# Shaping an antibody against a Luteibacter DUF2188 protein

How does an antibody cover oily side chains while satisfying the polar groups around them? This site on a DUF2188 domain-containing protein from an unclassified Luteibacter poses that problem: an aromatic and aliphatic helical face lies beside acidic residues, strands and loops. All structures and binding effects described here come from computer prediction, not laboratory testing.

Target sequence: MTAVTIYVARPSTARGLWRMTTNGRAEQFHATEGEAMKAATWLARFLEDAGEEVVVKMEAADGHWEIMRS

Starting antibody Fv: VH: QVQLVESGGGVAQPGRSLRLSCAASGFTISRSVTHWVRQAPGKGLEWVAGISSNGDKSYYTDSVKGRFTISRDNSRSTLYLDINSLRAEDTAVYYCARLYFEDFSIFFDLWGLGTLVTVSS VL: DIQVTQSPSSLSAFVGDRVTITCRASQGTEHYLNWYQQKPGRAPKLLISSLSNLQRGVPSRFTASGSGTHFTLTISSLQPEDFATYYCQQISHGPRYAFGGGTKVDIK

Folding the sequences together gives this model.
């Protein structure tokens, strides 16, 4: 079984929103990094309790993906 | 075709025990979170119990803790609910349901048709 | 500890009417509130997941909205096949699952 990866991506514009995605195509939008990470953490905890392996990655300022939770 | 089929319901006296079974086909239960949900005649839905996809955690509503045991047998693709110390209020149709996650949606996407448990004195 | 209340418990309406069903959650975990339809003698069927995601094969006359702790399901033009009981469901950590008490919709 493939682990669930939750991505937290930086806004692409100065007024853009933080974007949360998973292995699927849907996006969830958040006004701040903190709100996006809180949402990602909530979802990660729920899925882990359900028995899923979960990884949370955040896009750093230089564009690389940083593991925030595994 | 993906489906869940419950069995093992019937009439029982208070204090007795029953084992309900939920047979899965078309998917692997060892990789899905599966739950029991019941519905008393003429009443609403009540979540009863769930088991994690890896099988190491089990969850119960308060009214059944200590009496009900959820388990599974991955080799048979079957979920069980052992109902002990039956009470009149346990009379219900018992559904098994699969919890599914996709695109930030968490829901019971697959339900069986249910099996009736009647507890009568 | 999550609780979900649903209103009304029953309603009757004519074919073609717009009906609205309300669900109030005890906690603001709004992203994970679902709506199910149940016809007599049948298992529940998912209609809408995560507040507004209409499931495949569900008619577009079903819509849902809400935020915080207040959520609605609307049927824009009631049809004879919509005779059923409708349940909201809130999901939270622990994991915990709460169904609303249900709304029975009768066609006049």
């Amino acid at each position: 079984m493939t682990a669930v990866t939750i991505y937290v991506a930086r806004p692409s514009t100065a007024r853009g929103l933080w974007r949360m995605t998973t292995n699927g195509r849907a996006e969830q939008f958040h006004a701040t990094e903190g709100e996006a990470m809180k949402a990602a953490t909530w979802l990660a905890r729920f899925l882990e309790d359900a028995g899923e392996e979960v990884v949370v990655k955040m896009e750093a300022a230089d564009g690389h993906w940083e593991i925030m939770r595994s | 075709q993906v489906q869940l089929v419950e069995s093992g319901g019937g009439v029982a006296q208070p204090g007795r025990s029953l084992r309900l079974s939920c047979a899965a086909s078309g998917f692997t239960i060892s990789r899905s979170v599966t739950h029991w949900v019941r519905q008393a005649p003429g009443k609403g839905l009540e979540w009863v119990a769930g088991i994690s996809s890896n099988g190491d955690k089990s969850y119960y509503t308060d009214s059944v803790k200590g009496r009900f045991t959820i388990s599974r047998d991955n080799s048979r693709s079957t979920l069980y609910l052992d109902i002990n110390s039956l009470r009149a209020e346990d009379t219900a149709v018992y559904y098994c349901a699969r919890l599914y996650f996709e695109d930030f949606s968490i829901f019971f996407d697959l339900w069986g048709l249910g099996t009736l448990v009647t507890v009568s004195s | 500890d999550i609780q979900v209340t649903q209103s009304p418990s029953s309603l009757s309406a004519f074919v073609g009417d717009r009906v609205t069903i309300t669900c109030r959650a005890s906690q603001g975990t709004e992203h994970y509130l679902n709506w199910y339809q149940q016809k007599p003698g049948r298992a529940p069927k998912l209609l809408i997941s995560s507040l507004s995601n209409l499931q495949r094969g569900v008619p577009s006359r079903f819509t849902a909205s809400g935020s915080g702790t207040h959520f609605t399901l609307t049927i824009s033009s009631l049809q004879p096949e919509d005779f059923a009981t409708y349940y909201c469901q809130q999901i939270s950590h622990g994991p915990r699952y709460a169904f609303g008490g249900g709304t029975k919709v009768d066609i006049k």

Numbering runs sequentially along each chain. Antibody residues are marked VH or VL; unmarked residues belong to the target. Each trial is compared with the reference, the best design so far.

## Trial 1

VH Asp103, in CDR-H3, hydrogen-bonds to the Arg25 backbone and touches Ala26. Does VH Asp103 to Tyr help or hurt?

Result: Neither, by prediction. The ring lies against Gly24 and Ala26, perhaps compensating for the lost hydrogen bond. VL His93 also loses contact with Phe46.

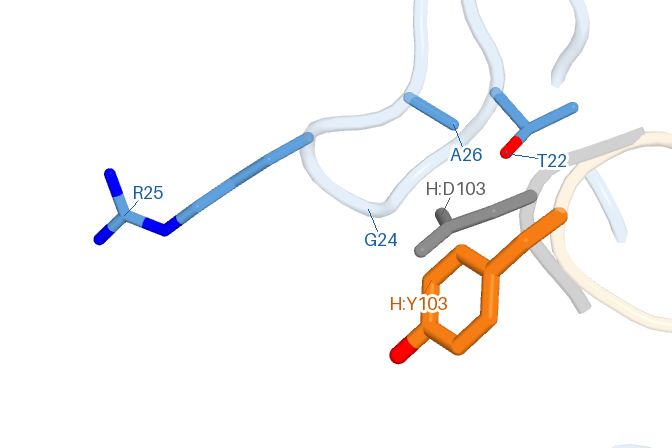
VH Asp103 to Tyr near Gly24, Arg25 and Ala26, with the old side chain gray, the new one orange and target residues blue. Each close-up shows one of several predicted models, with close polar atoms joined by dashes; a bond that most other predictions lack is treated as absent in the text.

## Trial 2

VL Ser92, in CDR-L3, only grazes Trp42 and Phe46. What is VL Ser92 to Val likely to do to binding?

Result: Likely nothing. Valine stays just as peripheral, so it probably buries little extra surface. Contacts of VH Arg31 with Met1 and VL His93 with Phe46 lapse without evident cost.

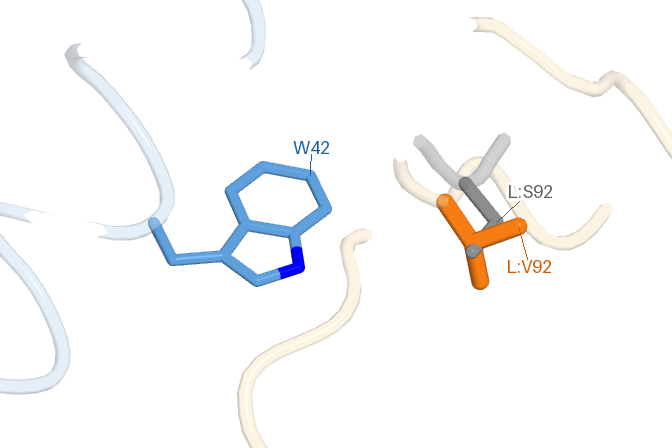
VL Ser92 to Val, shown with Trp42.

## Trial 3

VH Arg31, in CDR-H1, rests against Met1. Does binding get worse or better with VH Arg31 to Val?

Result: Most likely neither. Valine makes no lasting target contact, suggesting that touching Met1 contributes little.

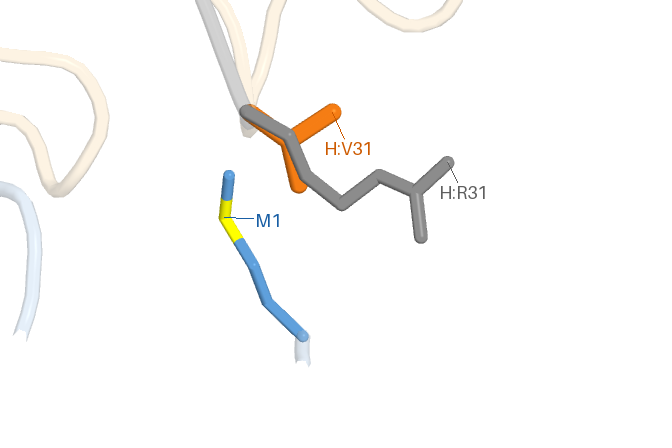
VH Arg31 to Val, shown with Met1.

## Trial 4

In CDR-H3, VH Asp103 bonds to the Arg25 backbone and touches Ala26, while VH Ile106 meets Phe46. Is pairing VH Asp103 to Gln with VH Ile106 to Trp affinity-enhancing, affinity-reducing or affinity-neutral?

Result: Strongly affinity-reducing, by prediction. No reliable binding arrangement emerges. Tryptophan may crowd the helical face, but neither change is tested alone.

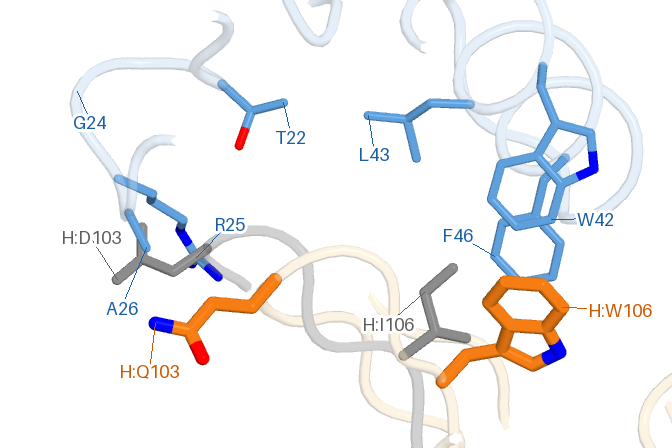
VH Asp103 to Gln and VH Ile106 to Trp, with Arg25, Ala26, Trp42 and Phe46.

## Trial 5

VL His31, in CDR-L1, brushes Gln28. True or false: the VL His31 to Asn variant and the reference bind about equally?

Result: False; the variant is predicted to bind better and becomes the reference. Asparagine has no persistent target contact, so the contacts leave this gain unexplained.

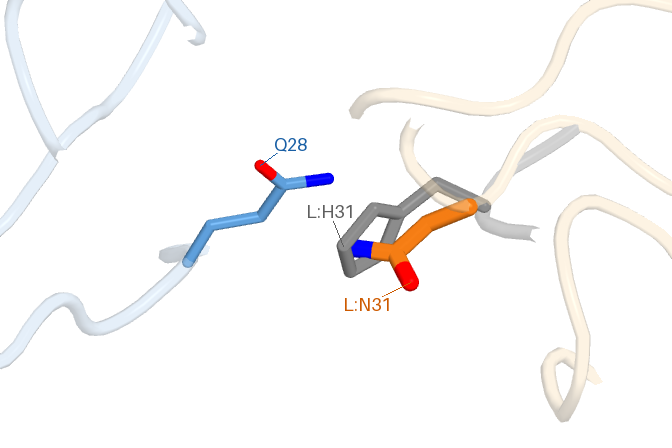
VL His31 to Asn, shown with Gln28.

## Trial 6

VH Ser53, in CDR-H2, hydrogen-bonds to the Ala50 and Gly51 backbones, also using its own backbone for Ala50. Does VH Ser53 to Val help or hurt?

Result: It is predicted to hurt. Valine makes only a backbone bond with Gly51. VL Pro95 reaches Asp49, but VH Val33 and VH Ser52 leave Ala50, and the salt bridge from VH Lys57 to Asp49 breaks. A small hydroxyl probably suits the exposed backbone at this helix end better than a branched hydrocarbon.

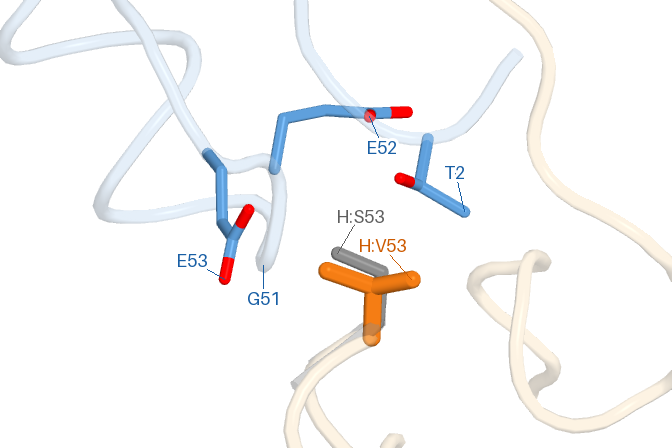
VH Ser53 to Val near Gly51 and Glu52, with the old binder overlaid on the new pose.

## Trial 7

VH Ser52, also in CDR-H2, sits against Ala50. What is VH Ser52 to Asn likely to do to binding?

Result: Likely diminish it. Asparagine bonds to the Gly51 backbone, and the antibody shifts. VH Ser53 trades backbone bonds at Ala50 and Gly51 for bonds to Glu52, while VH Val33 leaves Ala50. The larger side chain seems to disturb a close fit that new hydrogen bonds cannot replace.

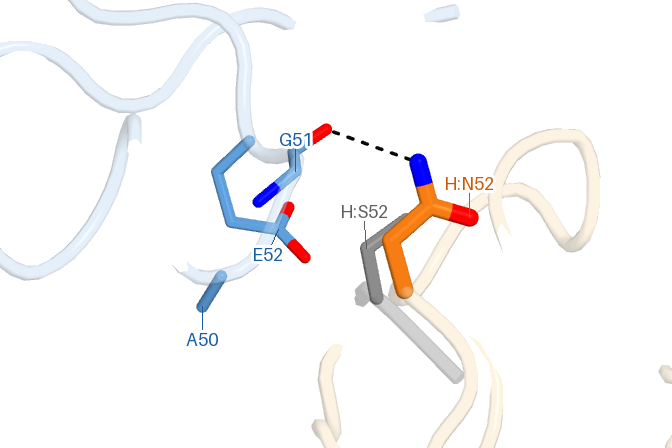
VH Ser52 to Asn near Ala50, Gly51 and Glu52, with the old binder overlaid on the new pose.

## Trial 8

VL Asn31 has no regular partner on the target. Does binding get worse or better with VL Asn31 to Ser?

Result: Worse, most likely. Serine finds no partner either. VL Gly94 gains a backbone bond to Asp49, but VH Lys57 loses its salt bridge and VL Glu30 leaves Trp42. Asparagine's advantage over serine and histidine may be indirect, through loop shape.

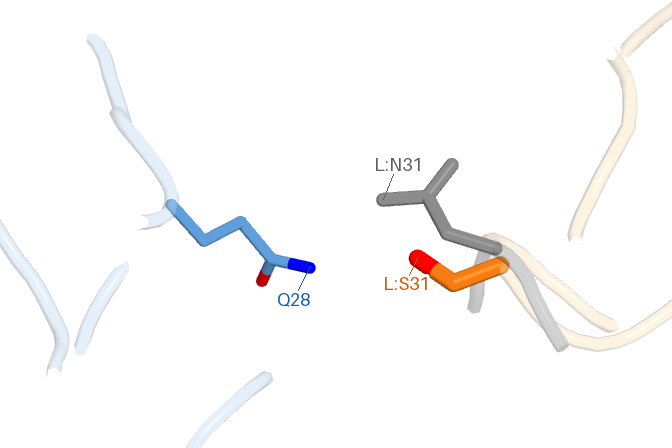
VL Asn31 to Ser, shown with Gln28.

## Trial 9

In CDR-H3, VH Phe101 contacts Leu43 and Leu47. VH Asp103 now touches Gly24 and Ala26 and bonds to the Arg25 and Ala26 backbones. Is VH Phe101 to Tyr with VH Asp103 to Tyr affinity-enhancing, affinity-reducing or affinity-neutral?

Result: Sharply affinity-reducing, as modelled. The complex has no trustworthy pose to inspect. VH Tyr103 is tolerated in trial 1, but on an earlier reference, so this trial cannot assign blame.

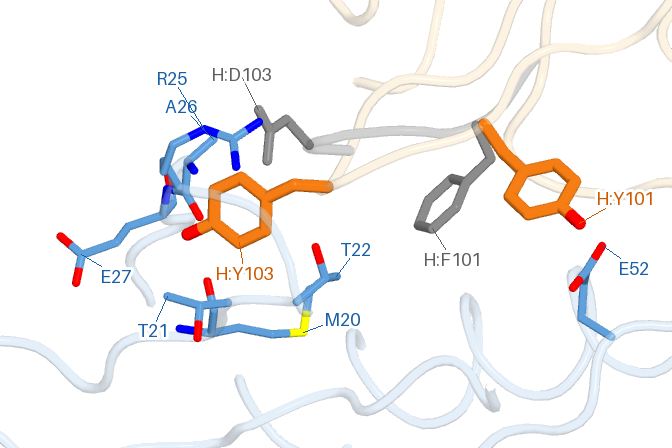
VH Phe101 to Tyr and VH Asp103 to Tyr near Arg25, Ala26 and Glu52, overlaid on the earlier design's pose.

## Trial 10

VL Tyr32, in CDR-L1, lies against Trp42. True or false: the VL Tyr32 to Asp variant and the reference bind about equally?

Result: False; predicted binding is far worse, and the antibody's placement becomes uncertain. Replacing a ring with a short, charged group probably uncovers Trp42 and puts a carboxylate in unsuitable, nonpolar surroundings.

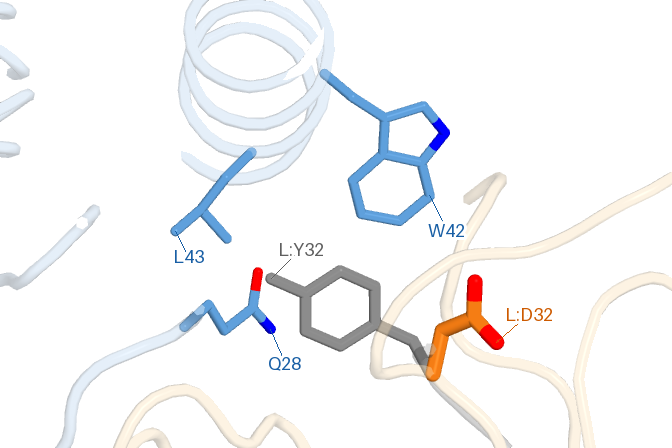
VL Tyr32 to Asp near Gln28, Trp42 and Leu43, overlaid on the earlier design's pose.

## Trial 11

VL Thr29, in the same loop, scarcely reaches Trp42. Does VL Thr29 to Tyr help or hurt?

Result: It hurts predicted binding. Tyrosine makes fuller contact with Trp42, so the contacts do not explain the decline. The ring may fit poorly within its own loop.

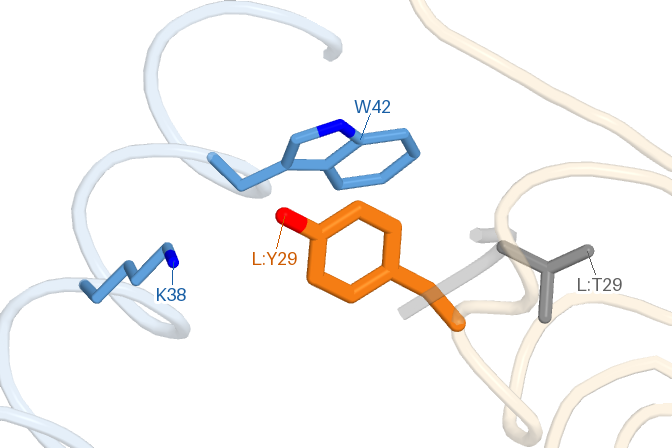
VL Thr29 to Tyr, shown with Lys38 and Trp42.

## Trial 12

VH Phe101 lies against Leu43 and Leu47. What is VH Phe101 to Tyr, on its own, likely to do to binding?

Result: Likely enhance it, and this variant becomes the reference. Tyrosine contacts Phe46, Leu47, Ala50 and Glu52, hydrogen-bonding to the last. VH Ile106 reaches Trp42 and VL Pro95 reaches Asp49, though VH Ser53 loses its Gly51 bond. Tyrosine plausibly suits this boundary because its ring covers hydrocarbon while its hydroxyl meets an acid. Trial 9's failure therefore appears to involve VH Tyr103, alone or in combination.

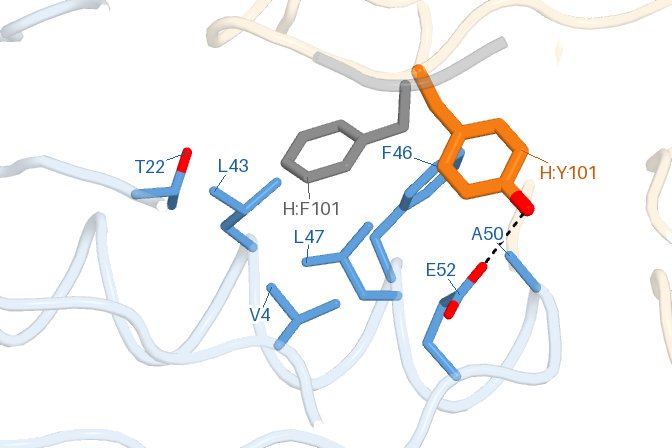
VH Phe101 to Tyr, shown with Leu43, Phe46, Leu47, Ala50 and Glu52.

## Trial 13

VH Phe104, in CDR-H3, spans Met20, Thr21, Thr22, Ala26, Glu27, Gln28 and Leu43. VL Pro95, in CDR-L3, touches Phe46 and Asp49. Does binding get worse or better with VH Phe104 to Leu plus VL Pro95 to Asn?

Result: Better, most likely, and both changes enter the reference. VH Leu104 keeps Met20, Ala26, Glu27 and Gln28, while VL Asn95 keeps Phe46. VH Tyr101 leaves Phe46, but VL Asn31 gains a hydrogen bond to Gln28, and VH Asp103 one to the Ala26 backbone. The loops may settle more comfortably, although neither change can be credited separately.

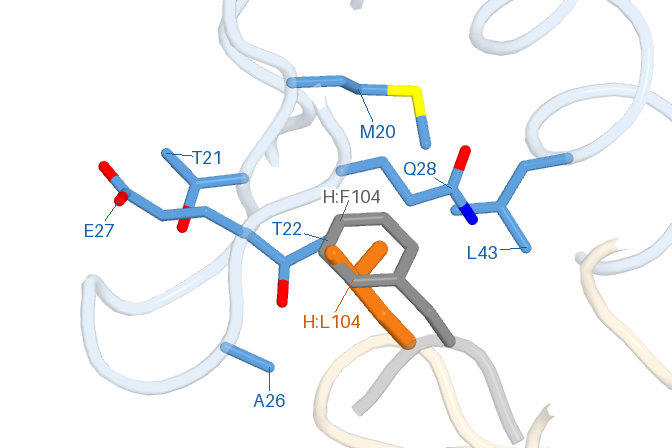
VH Phe104 to Leu, shown with Met20, Ala26, Glu27, Gln28 and Leu43.

## Trial 14

VL His93, in CDR-L3, now only skims Trp42. Is VL His93 to Tyr affinity-enhancing, affinity-reducing or affinity-neutral?

Result: Affinity-neutral, by prediction. Tyrosine contacts Trp42, Arg45 and Phe46 and hydrogen-bonds to Arg45. These additions may be too exposed to water to matter.

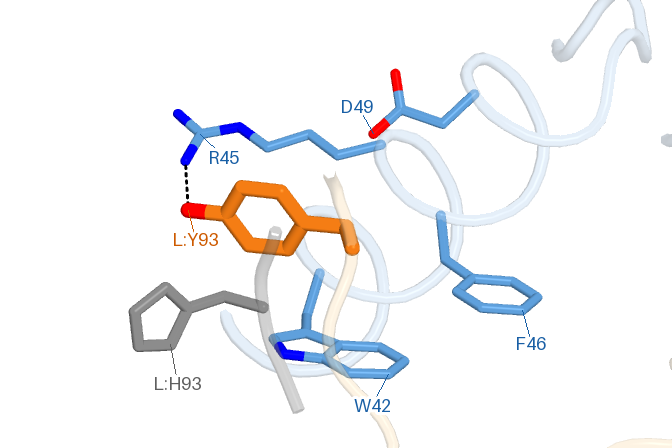
VL His93 to Tyr, shown with Trp42, Arg45 and Phe46.

## Trial 15

VL Thr29 now rests on Trp42, which VL His93 just brushes. True or false: the variant combining VL Thr29 to Leu and VL His93 to Tyr binds about as well as the reference?

Result: True, as computed. Both new residues touch Trp42; the tyrosine also bonds to it through its backbone and reaches Lys38. VH Tyr101 regains Phe46 and VH Leu104 reaches Thr22, but VL Ile91 and VL Tyr97 leave Phe46, and VL Asn31 loses its Gln28 bond. Gains and losses may cancel.

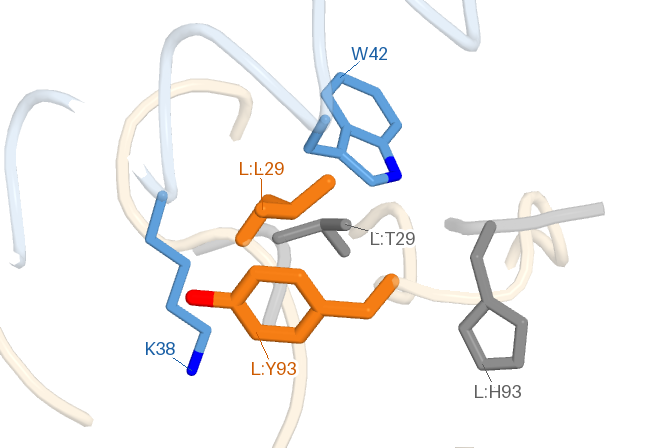
VL Thr29 to Leu and VL His93 to Tyr, with Lys38 and Trp42.

## Trial 16

VH Lys57, in CDR-H2, forms a salt bridge with Asp49. Does VH Lys57 to Arg help or hurt?

Result: Neither, in the prediction. Arginine keeps the bridge, lies against Asp49 and adds a bond to the Glu48 backbone. Either positive side chain seems to serve.

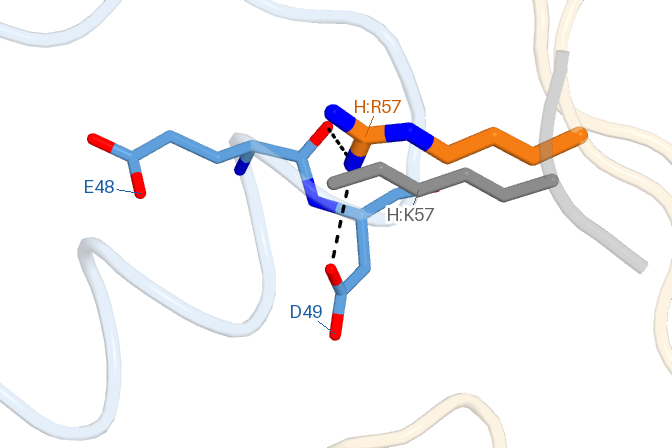
VH Lys57 to Arg, shown with Glu48 and Asp49.

## What this target wants

The best design comes from trial 13 and carries VH Phe101 to Tyr, VH Phe104 to Leu, VL His31 to Asn and VL Pro95 to Asn. Its interface is confidently modelled, and it is predicted to bind far better than the start.

Final design: VH: QVQLVESGGGVAQPGRSLRLSCAASGFTISRSVTHWVRQAPGKGLEWVAGISSNGDKSYYTDSVKGRFTISRDNSRSTLYLDINSLRAEDTAVYYCARLYYEDLSIFFDLWGLGTLVTVSS VL: DIQVTQSPSSLSAFVGDRVTITCRASQGTENYLNWYQQKPGRAPKLLISSLSNLQRGVPSRFTASGSGTHFTLTISSLQPEDFATYYCQQISHGNRYAFGGGTKVDIK

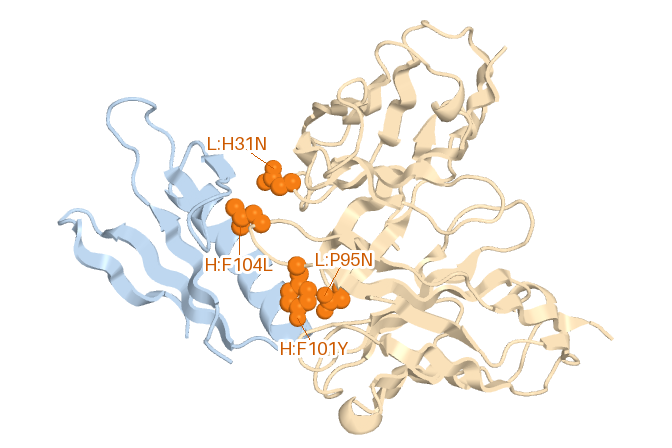
The final complex, with the target pale blue, the antibody pale orange and changed side chains as orange spheres.

The predictions favor nonpolar cover for Trp42 and Phe46. VL Tyr32 and VH Ile106 meet Trp42, while VH Leu99, VH Ile106, VL Ile91 and VL Tyr97 surround Phe46. VH Tyr101 links the oily Leu47 to the acidic Glu52.

At the helix end, they favor small serines at VH 52 and 53, with lysine or arginine at VH 57 facing Asp49. Along the neighboring strands and loop, the favored design has VH Asp103 bonding to backbone, VL Asn31 bonding to Gln28 and VH Leu104 against Met20, this last supported only together with VL Asn95.

The predictions argue against aspartate at VL 32, tyrosine at VL 29, serine at VL 31 and larger residues at VH 52 or 53. Both double changes involving VH Asp103 also fare very poorly. Extra contacts at the rim, by themselves, bring no predicted gain.